# Reading a minibinder's interface with nicotine blue oxidoreductase

A lone glutamine sits among valines on a strand of our target, nicotine blue oxidoreductase, offering a polar side chain in a greasy stretch. Our 66-residue minibinder is modelled lying along that strand. Every structure and binding verdict here is a prediction drawn from computation, with nothing measured.

Target sequence: MQTAGLLLAAGAGRRMGTPKALVTDPRGPWLTRAVRLLVDGGCDPVTVVLGAAAAEAGRLLDDELEVEVEVQVVLAERWSEGMGASLGAGLTALGDTAAPAVLVTLVDLPDLVPEVVRRLVAAGDGPASLARAAYAGVPGHPVLLGREHWAGVVASAVGDQGARDYLATREVRLVECGDLATGHDVDTPR

Starting binder: EVEVEGLPLDLTAEDLRDGVRSPNPEVLPYIEELARRHGLPLAVFEVTFYSREGRREYILYSGRRA

The binder's third strand pairs with the target through backbone hydrogen bonds, from E46, T48 and Y50 to target L75, V73 and V71. Binder Y58 hydrogen-bonds to that glutamine, Q72. We compare each design with its parent, the best design so far.

## A66R

I'm tempted to drop A66R from the panel. Would we miss a better binder?

Prediction: No, drop it; binding is expected to decline.

This alanine ends the binder chain and has no lasting target contact. With arginine, the complex cannot be modelled reliably, and the contacts do not tell us why.

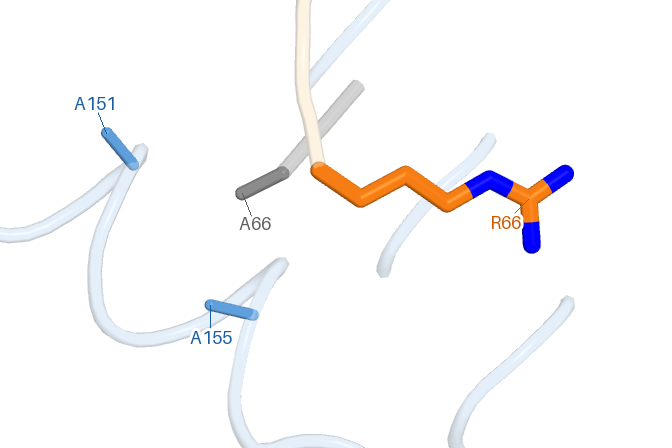
A66R overlaid on the parent's pose, with the old side chain gray, the new one orange, and target A151 and A155 blue. Dashes in these pictures mark polar contacts in a single prediction; the text counts only contacts that most of the models share.

## V47L

How would you classify binding after V47L: increased, decreased or unchanged?

Prediction: Decreased, in the model.

The third-strand valine rests against target V74, whereas leucine yields no dependable pose. Valine branches close to the backbone, which suits strands, so shape may matter as well as greasiness.

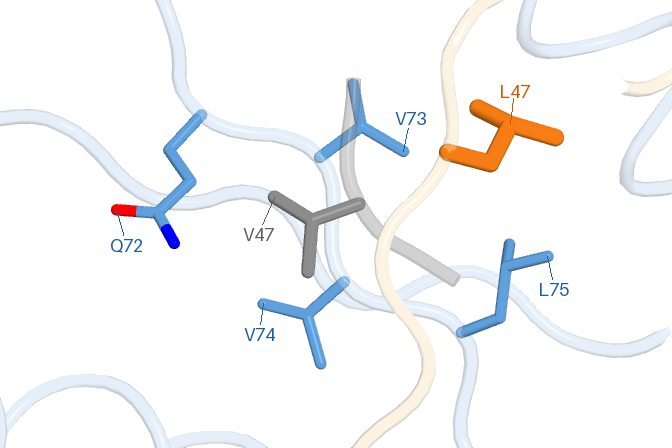
V47L beside target Q72, V73, V74 and L75.

## V2R, F45A and R52A

Suppose we combine V2R, F45A and R52A. Worth it?

Prediction: Probably not; binding is predicted to fall.

In the parent, third-strand F45 covers target V74, A89 and T92, loop residue R52 grazes target V67 and E68, and first-strand V2 has no regular partner. The mutant's placement is uncertain, and we cannot blame any single mutation.

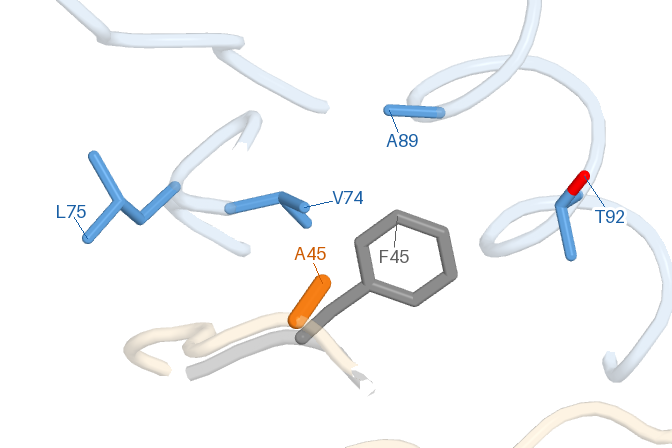
F45A overlaid on the parent's pose, near target V74, A89 and T92.

## F49R

If we skip F49R, do we overlook a better binder?

Prediction: Yes, keep it; modelled binding improves.

On the third strand, phenylalanine leans against target E70 and Q72. Arginine still lies against E70, but adds salt bridges to target E70 and D96 and a hydrogen bond to Q72. A positive charge apparently suits this acidic patch. Elsewhere, binder E1 gains a hydrogen bond to the D96 backbone, and binder R55 stops packing against target D62. This design becomes the parent.

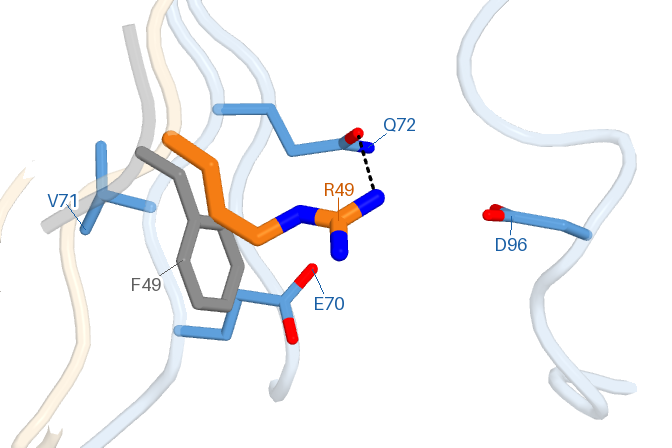
F49R with target E70, Q72 and D96.

## S51V

Does S51V raise binding, lower it or leave it alone?

Prediction: It lowers computed binding sharply.

The loop serine only brushes target V67, yet valine leaves the binder without a trustworthy placement. So light a contact explains little; perhaps the turn after the pairing strand needs a small or polar residue.

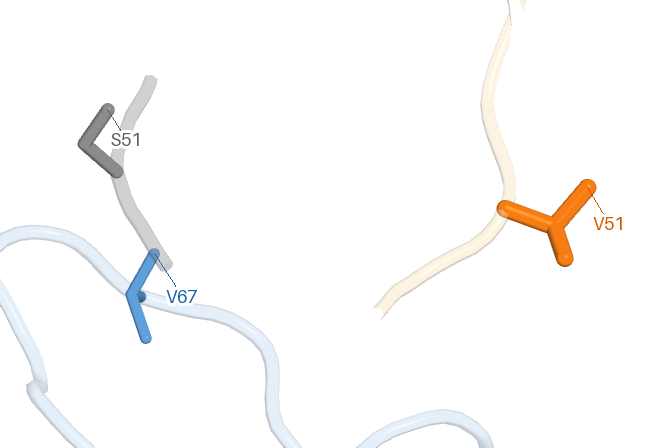
S51V overlaid on the parent's pose, near target V67.

## V47N

Now consider V47N. Is it worth making?

Prediction: Probably not; a large fall in binding is expected.

Valine's contact with target V74 gives way to an unresolved interface. Asparagine is polar and, like leucine, lacks valine's early branch, so it plausibly suits neither that neighbour nor the strand.

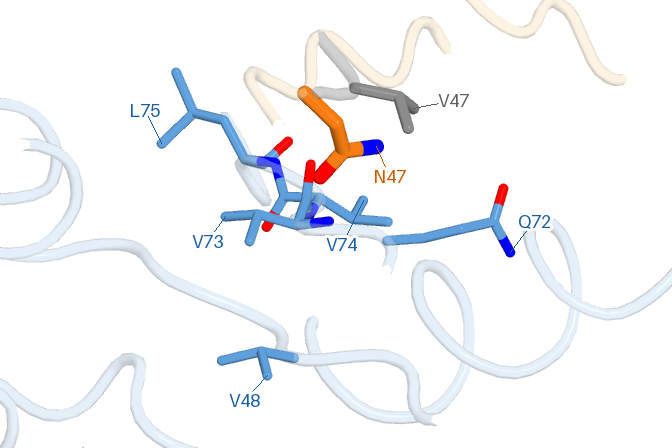
V47N overlaid on the parent's pose, near target Q72, V73 and V74.

## L28R

Would leaving out L28R cost us a better binder?

Prediction: Yes; it is predicted to bind better.

Leucine, on the binder's second helix, makes no sustained target contact. Arginine reaches target E77 to form a salt bridge, while binder V44 gains packing and a backbone hydrogen bond with the same glutamate. The charge pair may help extend the strand pairing. We carry L28R forward.

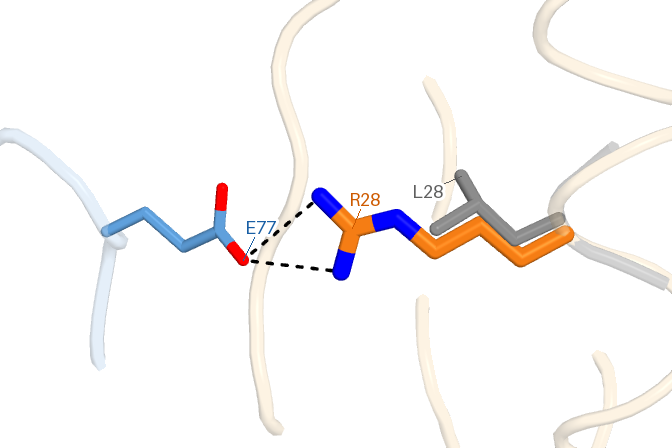
L28R with target E77.

## Y50L

Increased, decreased or unchanged: where do you put binding with Y50L?

Prediction: Greatly decreased, as modelled.

At the end of the third strand, tyrosine hydrogen-bonds to target D62 and nestles against D62, L65, V71 and V73. Leucine keeps only the backbone bond to V71, presumably lacking the ring's reach as well as its hydroxyl. Binder E46 also ends up near the like charge of target E77.

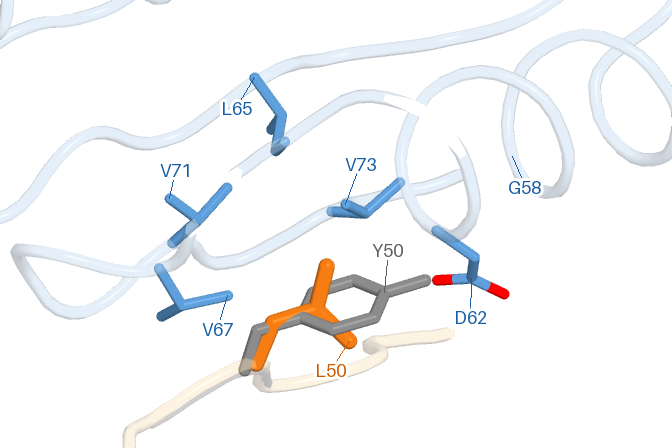
Y50L with target D62, L65, V71 and V73.

## F45S

What about F45S? Worth a try?

Prediction: Probably, yes. A gain in binding is predicted.

Phenylalanine presses on target V74, A76 and A89 in this parent, while serine merely skims that area. Less contact does not itself explain a gain, though a small side chain may let the strands settle together. F45S joins the parent.

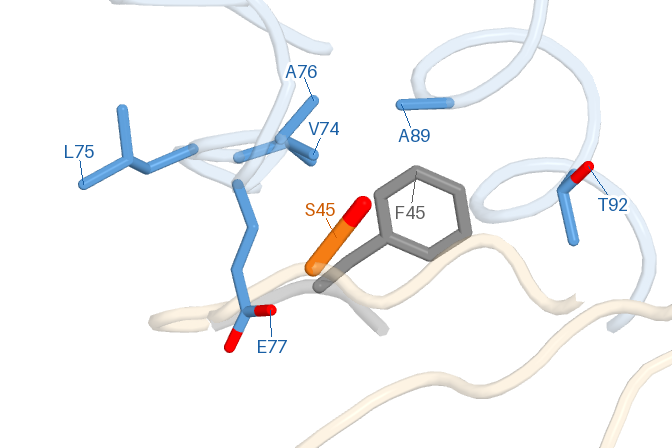
F45S with target V74, A76, A89 and T92.

## V47L on the current parent

I'm inclined to omit V47L on this parent. Would we miss an improvement?

Prediction: No; expected binding drops steeply.

Valine now touches both Q72 and V74 on the target, and leucine again gives no reliable complex. Seeing this in two backgrounds strengthens the inference that shape matters here.

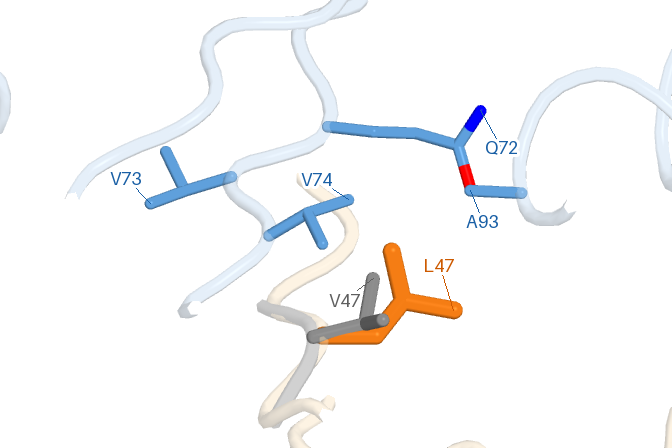
V47L with target Q72, V74 and A93.

## Y50E

Which way, if any, does Y50E move binding?

Prediction: Far downward, by computation.

The parent's tyrosine hydrogen-bonds to target D62 and contacts D62 and V73. With glutamate, no convincing pose emerges. Losing the ring probably hurts, and bringing an acid toward D62 may add repulsion.

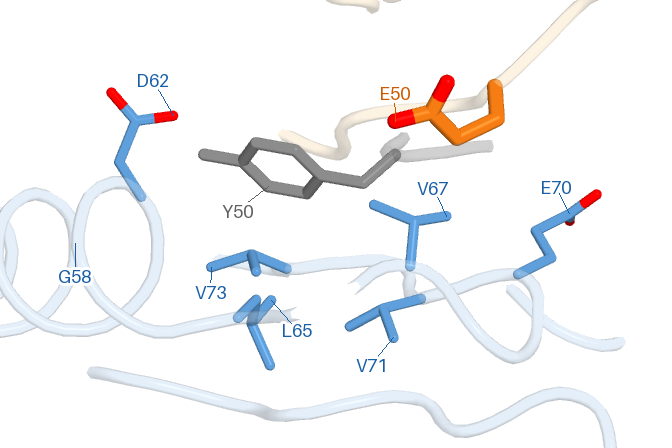
Y50E overlaid on the parent's pose, near target D62, V71 and V73.

## E1Q, P41D and L60I

Take E1Q, P41D and L60I together. Are they worthwhile?

Prediction: Probably, yes; modelled binding rises.

At the binder's tip, E1 hydrogen-bonds to the backbone of target D96 but sits near its negative charge. Glutamine removes that conflict, bonds to the target's T92 backbone and rests against G95 and D96. On the third strand, P41 has no steady partner, whereas aspartate forms a salt bridge with target R78. Fourth-strand I60 touches target T92 and A93, as leucine does. All three mutations go forward, and we cannot divide the credit.

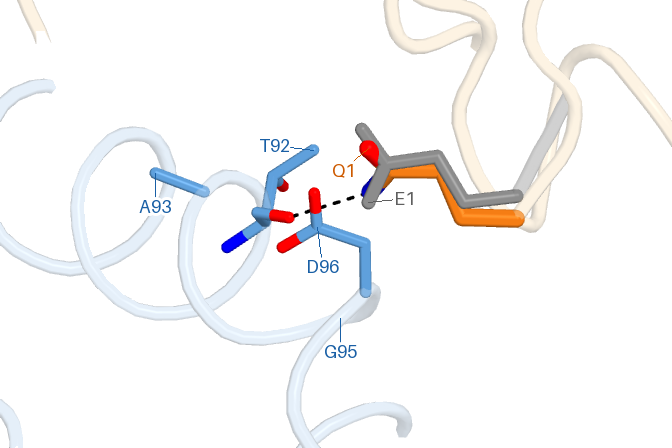
E1Q with target T92, G95 and D96.

## S45L

Say we strike S45L from the panel. Have we lost a better binder?

Prediction: No; it is expected to bind less well.

Leucine turns serine's glancing contacts into packing against target V74, A76, A89 and T92. However, target Q72 loses its contact with binder V47 and its hydrogen bond to R49, and binder I60 leaves T92. Bulk here seems to disturb the neighbours.

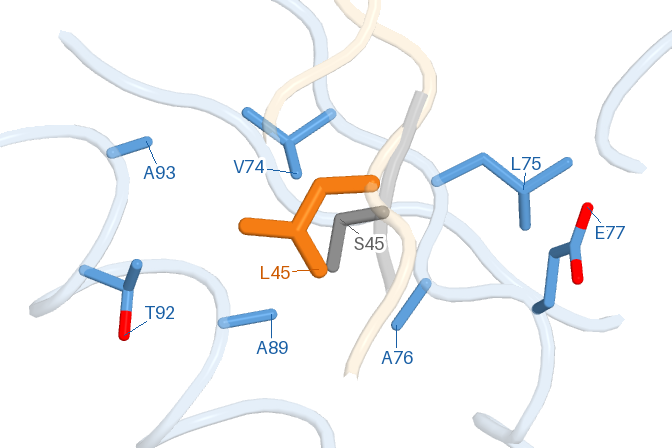
S45L with target V74, A76, A89 and T92.

## V44N

Is binding with V44N stronger, weaker or the same?

Prediction: Much weaker, in the model.

This third-strand valine lies against target E77 and pairs with its backbone. Asparagine leaves the binder's position in doubt. It has the same backbone groups but favors strands less, which may loosen this end of the pairing.

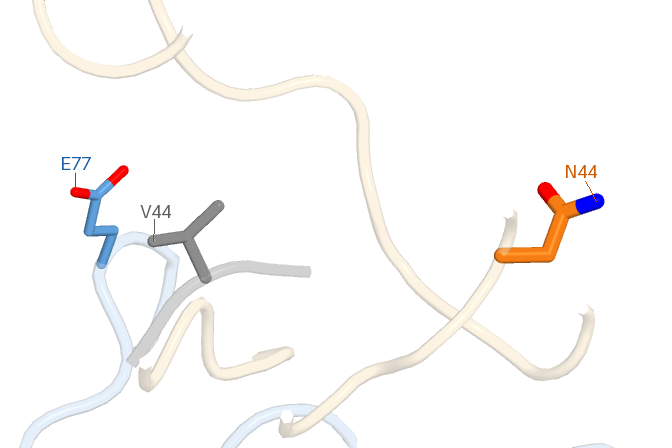
V44N overlaid on the parent's pose, near target E77.

## L42R, V44I and R52H

Think about L42R, V44I and R52H in one design. Worth it?

Prediction: Probably not; computed binding falls a long way.

In the parent, third-strand L42 grazes target R78, V44 holds target E77, and loop residue R52 has no persistent contact. The mutant cannot be placed with confidence. Arginine might repel R78, but this design isolates none of its mutations.

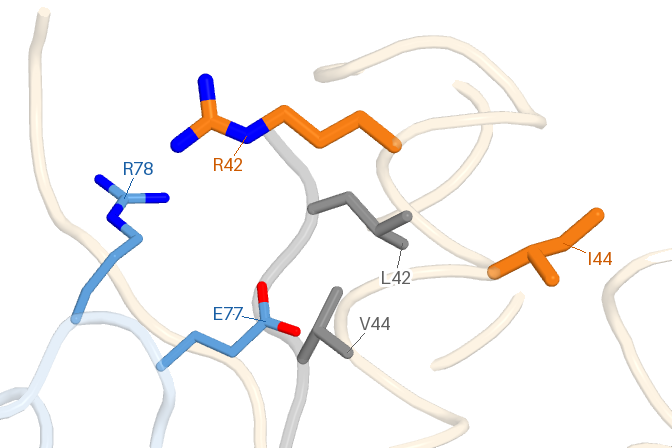
V44I and L42R overlaid on the parent's pose, near target E77 and R78.

## S45F

Would passing over S45F mean missing a better binder?

Prediction: No, let it go; predicted binding declines.

Where serine makes only faint contact, the restored ring meets target A76, A89 and T92. As with leucine, binder E46 gains contact with target L75, but binder V47 and I60 lose target Q72 and T92, respectively. Again, local packing appears to carry a cost nearby.

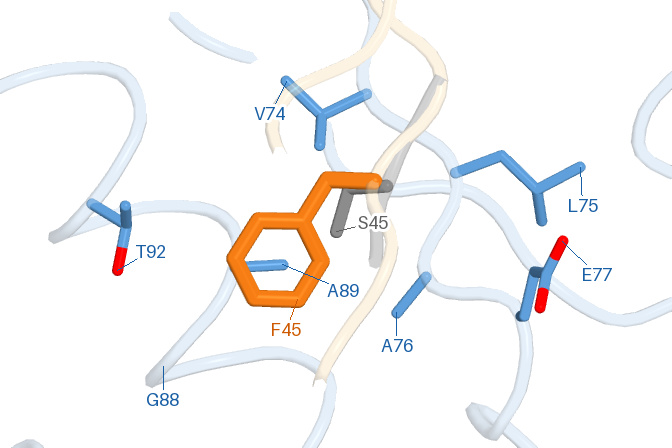
S45F with target V74, A76, A89 and T92.

## V47I, R49N and Y50R

How do you classify binding with V47I, R49N and Y50R: up, down or level?

Prediction: Down, as computed.

Isoleucine preserves valine's contacts with target Q72 and V74. Asparagine keeps the hydrogen bond to Q72 but gives up the salt bridges to target E70 and D96. Binder R50 retains tyrosine's contacts with target V71 and V73, adding a salt bridge to D62 and a hydrogen bond to the G58 backbone. The lost bridges may outweigh these gains, though the effects are entangled.

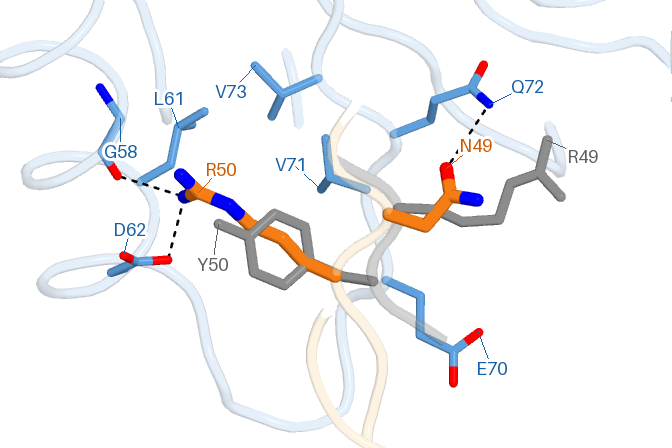
Y50R and R49N with target G58, D62, E70 and Q72.

## L42Q

Is L42Q worth a place in the binder?

Prediction: Probably not; a large loss of binding is expected.

Leucine has only slight contact with target R78, yet glutamine produces no credible pose. The contacts leave this unexplained; leucine may support the binder's own fold.

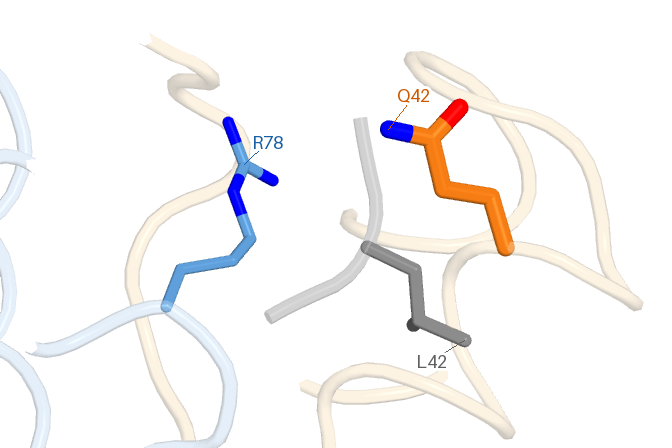
L42Q overlaid on the parent's pose, near target R78.

## What does this target want?

The best design carries E1Q, L28R, P41D, F45S, F49R and L60I. Its interface is confidently modelled, and it is predicted to bind far better than the start.

Final binder: QVEVEGLPLDLTAEDLRDGVRSPNPEVRPYIEELARRHGLDLAVSEVTRYSREGRREYIIYSGRRA

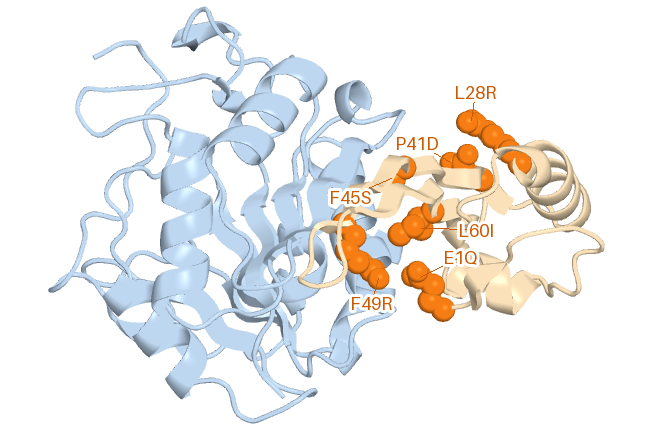
The whole final complex, with the target pale blue, the binder pale orange and side chains that differ from the start as orange spheres.

The predictions favor a binder strand whose V44, E46, T48 and Y50 pair with the backbone of target E77, L75, V73 and V71. Along it, they prefer valine at 44 and 47, a small serine at 45 and tyrosine at 50.

Around that strand they favor complementary charges: binder R49 for target E70 and D96, and binder R28 for target E77. Binder D41 opposite target R78 fits the pattern, though its support comes only alongside Q1 and I60. The target's Q72 takes hydrogen bonds from binder R49 and Y58.

In the binder, the predictions discourage bulk at 45, asparagine at 44 or 47, leucine at 47 or 50, and glutamate at 50. They also favor keeping L42 and S51, where the mutations tried are costly despite modest contact with the target.